# A nanobody against bacterial hypoxanthine phosphoribosyltransferase

The starting design was a nanobody (VHH) modelled against a bacterial hypoxanthine phosphoribosyltransferase, an enzyme of purine salvage.

Target sequence: MSSMREDVKEVLFSEDQLREKIREIGEQISRDYKDKDLLLVGILKGSVPFMADLLKEITIPCIMDFMAVSSYGNSSKTSGVVRILKDLDFEIENKHVLIVEDIIDSGITLSYLTDYLRGRGAESIEIAALLNKPEGRKVEISAKYIGFGVPDEFLVGYGLDYAEKYRNLPYIGILKEEVYK

Starting nanobody: DVQLVESGGGLVQAGGSLRLSCAASGFTLSSSYMYWGRQAPGKGREWVSGIFPYTDSRAYASSVKGRFTISRDNAKNTLYLQMNNLKPEDTALYYCVKGPENVFLWSFDDDKYAYWGQGTQVTVSS

Here is the predicted structure of the unmutated complex.
Amino acid sequence: MSSMREDVKEVLFSEDQLREKIREIGEQISRDYKDKDLLLVGILKGSVPFMADLLKEITIPCIMDFMAVSSYGNSSKTSGVVRILKDLDFEIENKHVLIVEDIIDSGITLSYLTDYLRGRGAESIEIAALLNKPEGRKVEISAKYIGFGVPDEFLVGYGLDYAEKYRNLPYIGILKEEVYK
Amino acid sequence: DVQLVESGGGLVQAGGSLRLSCAASGFTLSSSYMYWGRQAPGKGREWVSGIFPYTDSRAYASSVKGRFTISRDNAKNTLYLQMNNLKPEDTALYYCVKGPENVFLWSFDDDKYAYWGQGTQVTVSS
Repeated sequence: MSSMREDVKEVLFSEDQLREKIREIGEQISRDYKDKDLLLVGILKGSVPFMADLLKEITIPCIMDFMAVSSYGNSSKTSGVVRILKDLDFEIENKHVLIVEDIIDSGITLSYLTDYLRGRGAESIEIAALLNKPEGRKVEISAKYIGFGVPDEFLVGYGLDYAEKYRNLPYIGILKEEVYK
Repeated sequence: DVQLVESGGGLVQAGGSLRLSCAASGFTLSSSYMYWGRQAPGKGREWVSGIFPYTDSRAYASSVKGRFTISRDNAKNTLYLQMNNLKPEDTALYYCVKGPENVFLWSFDDDKYAYWGQGTQVTVSS
């Protein structure tokens, strides 16, 4: 049985690098949203580690919630759709919404969610993304806060998964090709 | 009753341009997920482009990105597709598509709940 680390080709961002970046982002958010009604919205499941650590670095009052979306319908077959599986517990009219996401790849999920939340009357909608992978973009979208740019590789750790595995690695790494082929 | 009427197709030489229009009735285009699809002979329906109602965000298939522009005129309840630098492989029957509520389509593999127009033919000669 190989350890999870043995499946990782290269550690891209260490736990310490992630911690420092998240502290910087949290400080920026605290300044930018001072005296605003801030709602953090994490996108399940990959954003959980980032949201948990980011929340502790925000020094102003805020509330948090989560949303879940899927590209699958009621069947096990991929249907090519995006739909909400878990919606927010709060009305968002007059709230400043900050979507918290682990990685921007195609931009489809984030574009869907920003459009949905705009239709529900959010005062403002911005994105905090730990990772930016622009090579995969299908929709133009920008994040107000970006942690790191990343190469076109298969990333795991710190919430990022392969078949639900590796999310619990405290760092972000590149998965070895022989593991996901 | 949802109706989608496409127009603006035709024969054009490679490198040329066309603008497709879709007159929509029976629903409000400004609050709907709208798309362009196409079908070449012997092929399945291809997702070409989509537009989000509230943010006006636009998505494109990689085969058309940079050449095609989806847009809409909410006052006229009309969807558009500006096609530039057309290639022979763009030859197809082009469809205006209205998606279901609360669901964004990024492929047409399971699209039985979407509304499709009759289509307008685009033929690109070499």

Residues are numbered sequentially along each chain, not by an antibody scheme. The nanobody's CDR2 lay along the target helix running from I108 to G119, while Y33 of CDR1 rested on that helix at Y112. CDR3 also reached the helix and made backbone hydrogen bonds with the target loop at G80 and V82.

All structures and binding outcomes described here were computed, and none was measured. Each step introduced nanobody mutations into the parent, meaning the best design up to that point.

## CDR2 and CDR3 across the helix and loop

The first step combined T55K+D110Q. T55 had packed on target T114 and D115, hydrogen-bonding to D115 through both backbone and side chain, while D110 only grazed target S79. The pair left the predicted hold on the target far looser than the parent's, and no reliable pose emerged. Losing threonine's short, hydroxyl-bearing side chain was a plausible cause, although the two mutations were not separated.

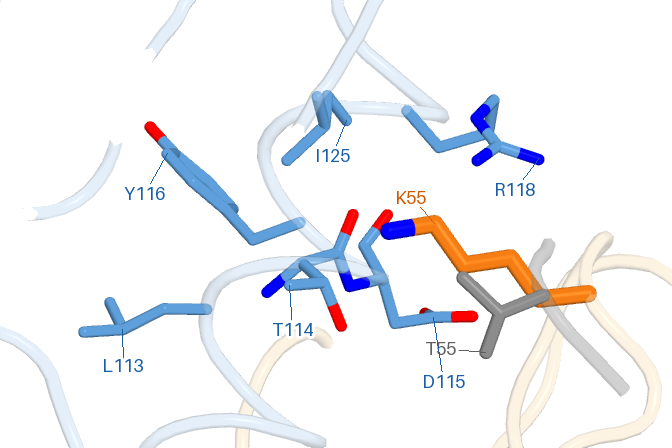
T55K overlaid on the parent's pose near T114, D115 and R118, with the old side chain gray, the new one orange and target residues blue. In every panel, a dashed line is a polar contact in that particular model; the description keeps to bonds found in a majority of the models.

Next came N102L+W106N. The backbone of N102 had bonded to target Y112, and W106 had packed on G80 and I108 while pairing backbones with G80. Where these mutations were made, predicted affinity fell steeply, and the binder could not be placed with confidence. Asparagine probably could not replace tryptophan's broad nonpolar surface, but the leucine may also have contributed.

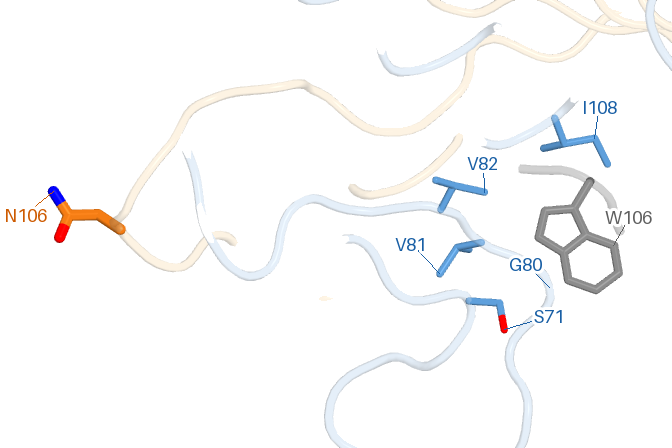
W106N overlaid on the parent's pose beside target G80, V81 and I108.

F52Y added a hydroxyl to a ring that had packed against target S111, Y112 and D115. Modelled engagement of the target waned sharply, leaving no trustworthy pose. This suggested that the ring occupied a snug site with little tolerance for an extra polar atom.

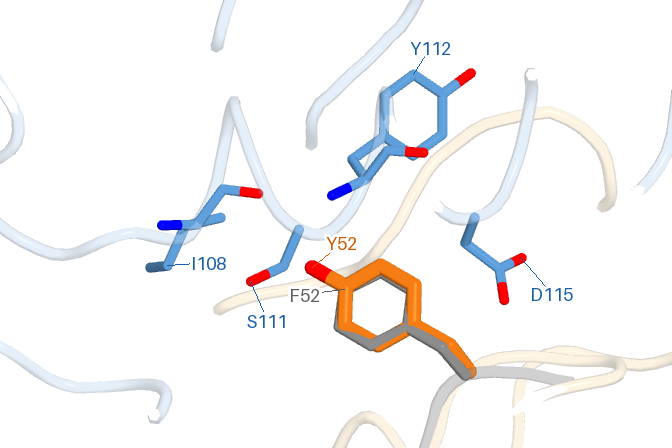
F52Y overlaid on the parent's pose among target S111, Y112 and D115.

In S57M+V103Y, the serine had only brushed target V139, whereas the valine had packed on V81 and R83. This combination was predicted to worsen binding greatly and gave no dependable pose. Tyrosine may have been too bulky for the valine's place, though methionine's share remained unknown.

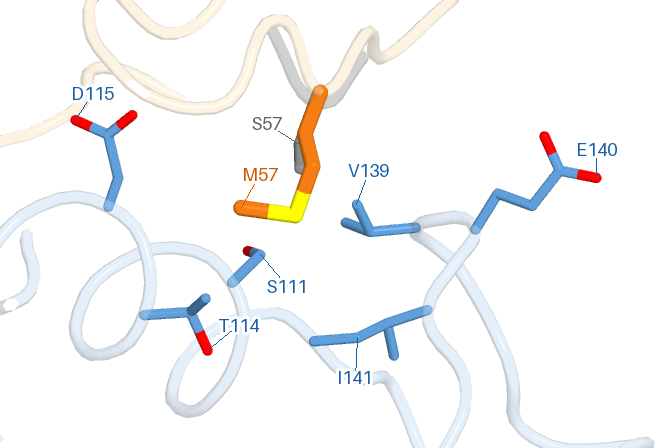
S57M near target S111, V139 and I141.

F52Y+W106H altered both the ring on target S111, Y112 and D115 and the ring on G80 and I108. The expected hold was much looser, and the binder's position was uncertain. Because F52Y had already fared badly alone, the step said little about histidine at 106.

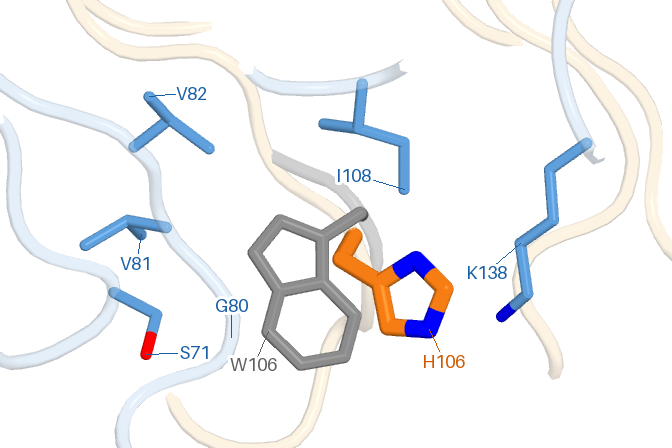
W106H overlaid on the parent's pose near target G80, I108 and K138.

## The helix surface around D115 and Y112

Y54D replaced a tyrosine that had lain across target D115, R118 and G119, with its backbone bonded to D115. With this mutation, computed affinity dropped heavily, and no convincing pose was found. Aspartate offered little packing surface and would have brought a negative charge close to D115, which probably outweighed any attraction to R118.

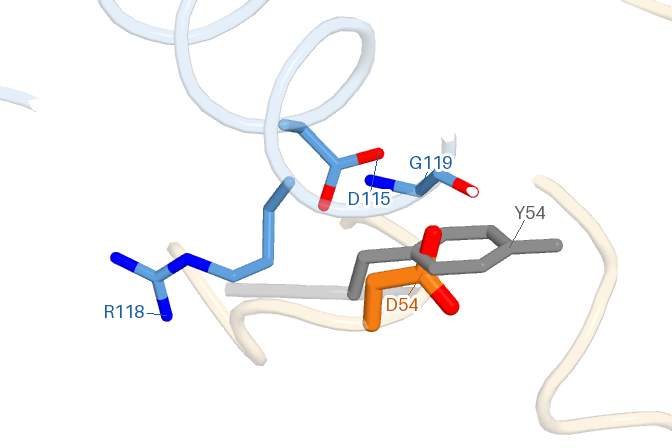
Y54D overlaid on the parent's pose beside target D115, R118 and G119.

The following step was P53K+N102G. P53 had packed on target D115, and N102 had bonded to Y112 through its backbone. Predicted engagement intensified, and this variant became the parent. K53 made a backbone hydrogen bond to D115, and G102 kept the bond to Y112. Elsewhere, framework Y60 paired backbones with target K138, and the nanobody's S107 gained a bond to the backbone of S79. Removing proline frees a backbone amide and glycine adds flexibility, so the loops may have settled more easily, but neither mutation could be credited alone.

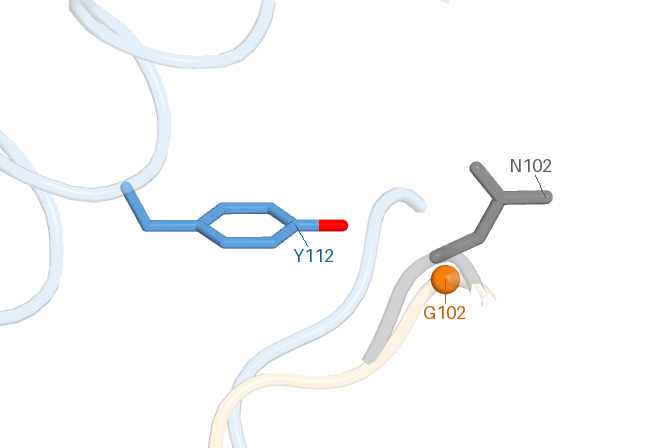
N102G beside target Y112.

Y54T+R58T changed the tyrosine covering target D115, R118 and G119, along with an arginine that lightly touched K138, V139 and E140. The pair was predicted to weaken binding substantially. T54 kept the backbone bond and the packing on D115 and R118 but no longer packed on G119, while T58 grazed only V139. Reduced coverage at either site could have been responsible.

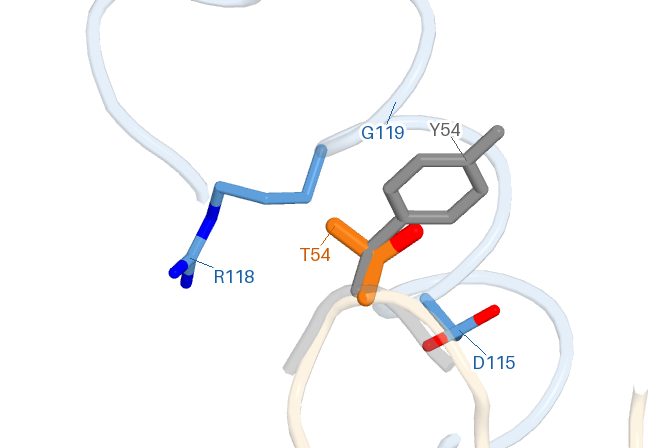
Y54T against target D115, R118 and G119.

Y54R+T55A replaced the same tyrosine and the threonine that bonded to target D115 and now packed on T114, D115 and R118. It left the modelled hold far looser, with no credible pose. Alanine lacked the hydroxyl for D115, and arginine might have been repelled by R118, so either could have explained the loss.

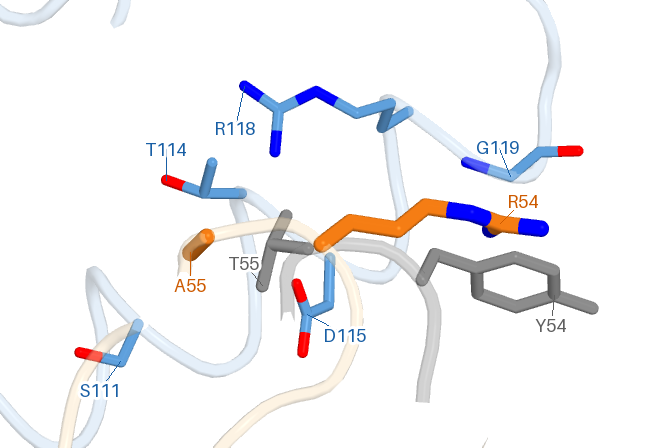
Y54R+T55A near target T114, D115, R118 and G119.

F52I+T55P again changed that threonine, together with the ring on target S111, Y112 and D115. Here predicted affinity fell a long way, and the binding arrangement was unresolved. Proline has neither a hydroxyl nor an amide hydrogen to offer D115, and isoleucine lacks a flat aromatic face, so both were suspect.

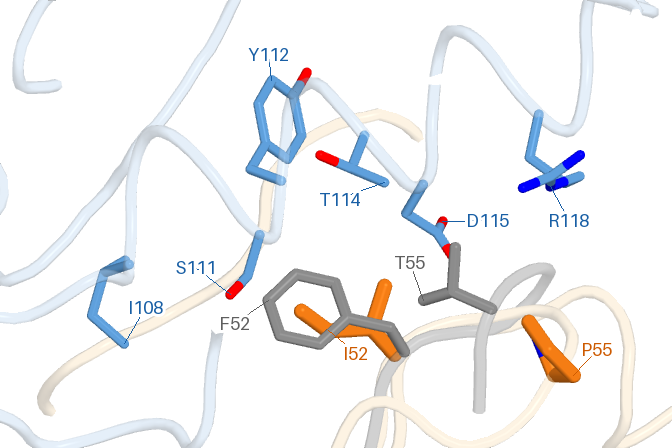
F52I+T55P overlaid on the parent's pose by target S111, Y112, T114 and D115.

## Between the helix and the neighbouring loops

S57L altered a serine that had made only slight contact with target V139. Computed engagement strengthened, and the mutation was carried forward. L57 packed on S111 and V139, apparently filling space between helix and loop that serine had left open. Methionine might have done likewise, but it had been tried only alongside V103Y.

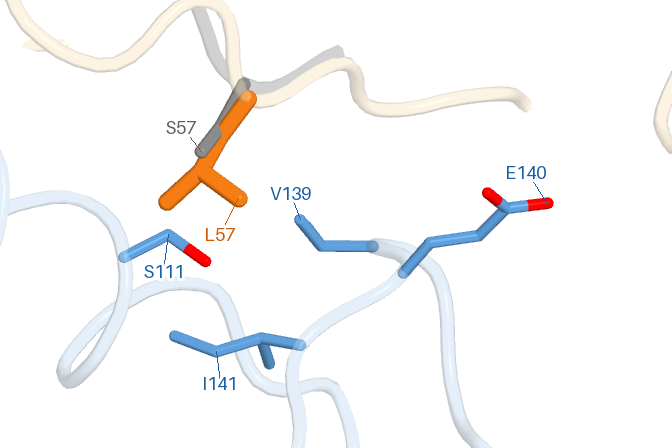
S57L among target S111, V139 and I141.

F52V+S107K replaced the ring on target S111, Y112 and D115 and a serine that, in this parent, lay lightly against G80. The pair was expected to impair binding severely, and no pose could be trusted. Valine was probably too small to replace the ring, although lysine could also have crowded the loop.

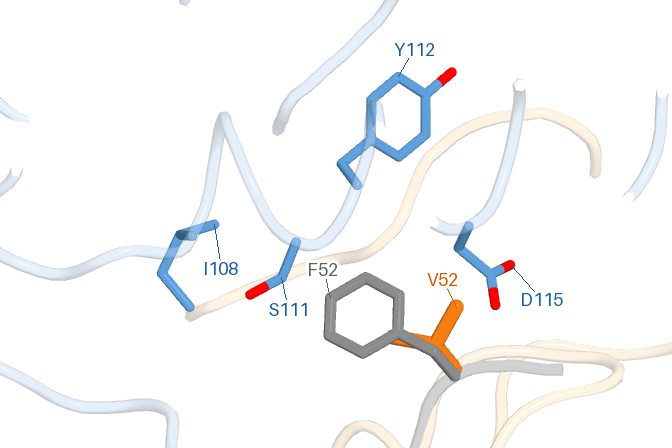
F52V overlaid on the parent's pose near target S111, Y112 and D115.

Y54I+D56G exchanged the tyrosine on target D115, R118 and G119 and an aspartate that had no steady contact. It left the predicted hold tighter, and the variant became the new parent. I54 retained the backbone bond and all of tyrosine's packing partners, while G56 just reached D115. Meanwhile, K53 lost its bond to D115, and L57 stopped packing on V139. These contacts did not explain the gain. Removing an acid near D115 or relaxing the turn may have helped, but the mutations were not tested separately.

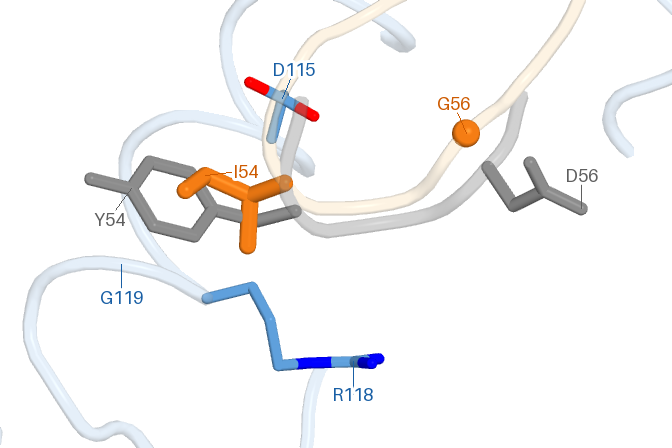
Y54I+D56G beside target D115, R118 and G119.

In Y33H+R58Y, the tyrosine had packed on target Y112, and the arginine had skimmed K138, V139 and E140. With both replaced, modelled affinity declined steeply, and no reliable placement was obtained. Poorer packing on Y112 and the loss of a positive charge near E140 were both possible causes.

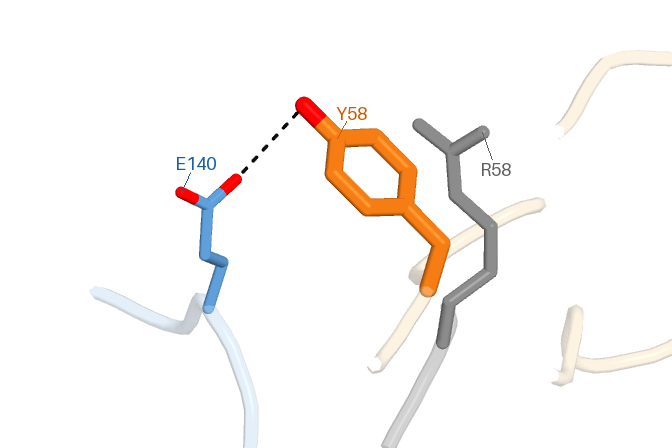
R58Y near target E140.

F52Y was then tried in this parent, where the ring still packed on target S111, Y112 and D115. Predicted engagement waned greatly, although this time a pose was obtained. Y52 kept those contacts and hydrogen-bonded to S111, the nanobody's L57 reached I141, and its R58 formed a salt bridge and a backbone bond with E140. However, Y33 lost its packing on Y112, T55 its packing on T114, and F104 its backbone bond to V82. Accommodating the hydroxyl appeared to shift the binder, costing more than the new bonds returned.

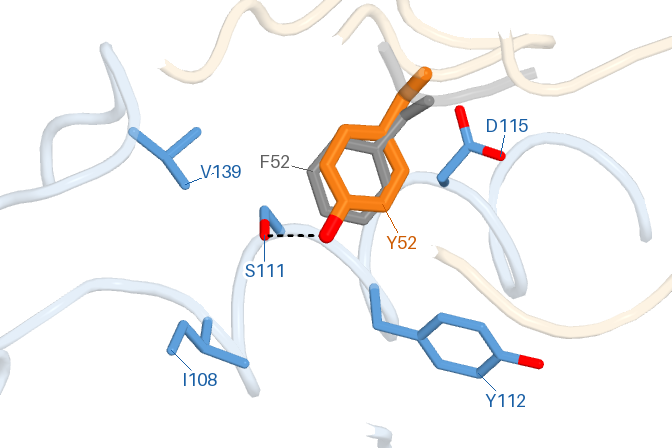
F52Y among target I108, S111, Y112 and D115.

## The interface as a whole

The best design carried P53K+Y54I+D56G+S57L+N102G. It was predicted to bind far better than the starting design, and its interface was modelled with confidence.

Final nanobody: DVQLVESGGGLVQAGGSLRLSCAASGFTLSSSYMYWGRQAPGKGREWVSGIFKITGLRAYASSVKGRFTISRDNAKNTLYLQMNNLKPEDTALYYCVKGPEGVFLWSFDDDKYAYWGQGTQVTVSS

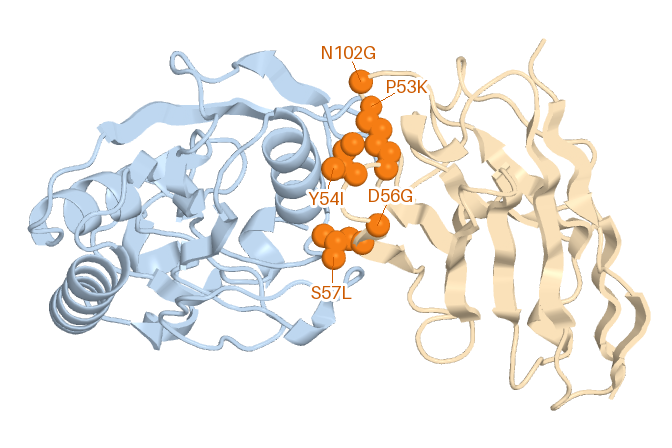
The final complex, with the target pale blue, the binder pale orange and side chains differing from the start shown as orange spheres.

On the target helix, the predictions favored phenylalanine at binder position 52 against S111, Y112 and D115, and a small hydrogen-bonding threonine at 55 for D115. Position 54 suited an uncharged side chain large enough to cover D115, R118 and G119, while leucine at 57 added nonpolar packing by S111. Lysine at 53 and glycine at 56 and 102 were favored only as parts of paired mutations.

The best model also kept Y33 and F104 on target Y112, compact V103 on V81 and R83, and broad W106 on G80, I108 and K138, although none was varied alone. Backbone bonds tied CDR3 to target G80 and V82, and framework Y60 and K65 bonded to the backbone of K138 and R137, respectively.

The predictions argued most clearly against tyrosine at 52 and aspartate at 54. With less certainty, since the evidence came from pairs, they also disfavored smaller aliphatic residues at 52, threonine or arginine at 54, and replacement of T55, R58 or W106.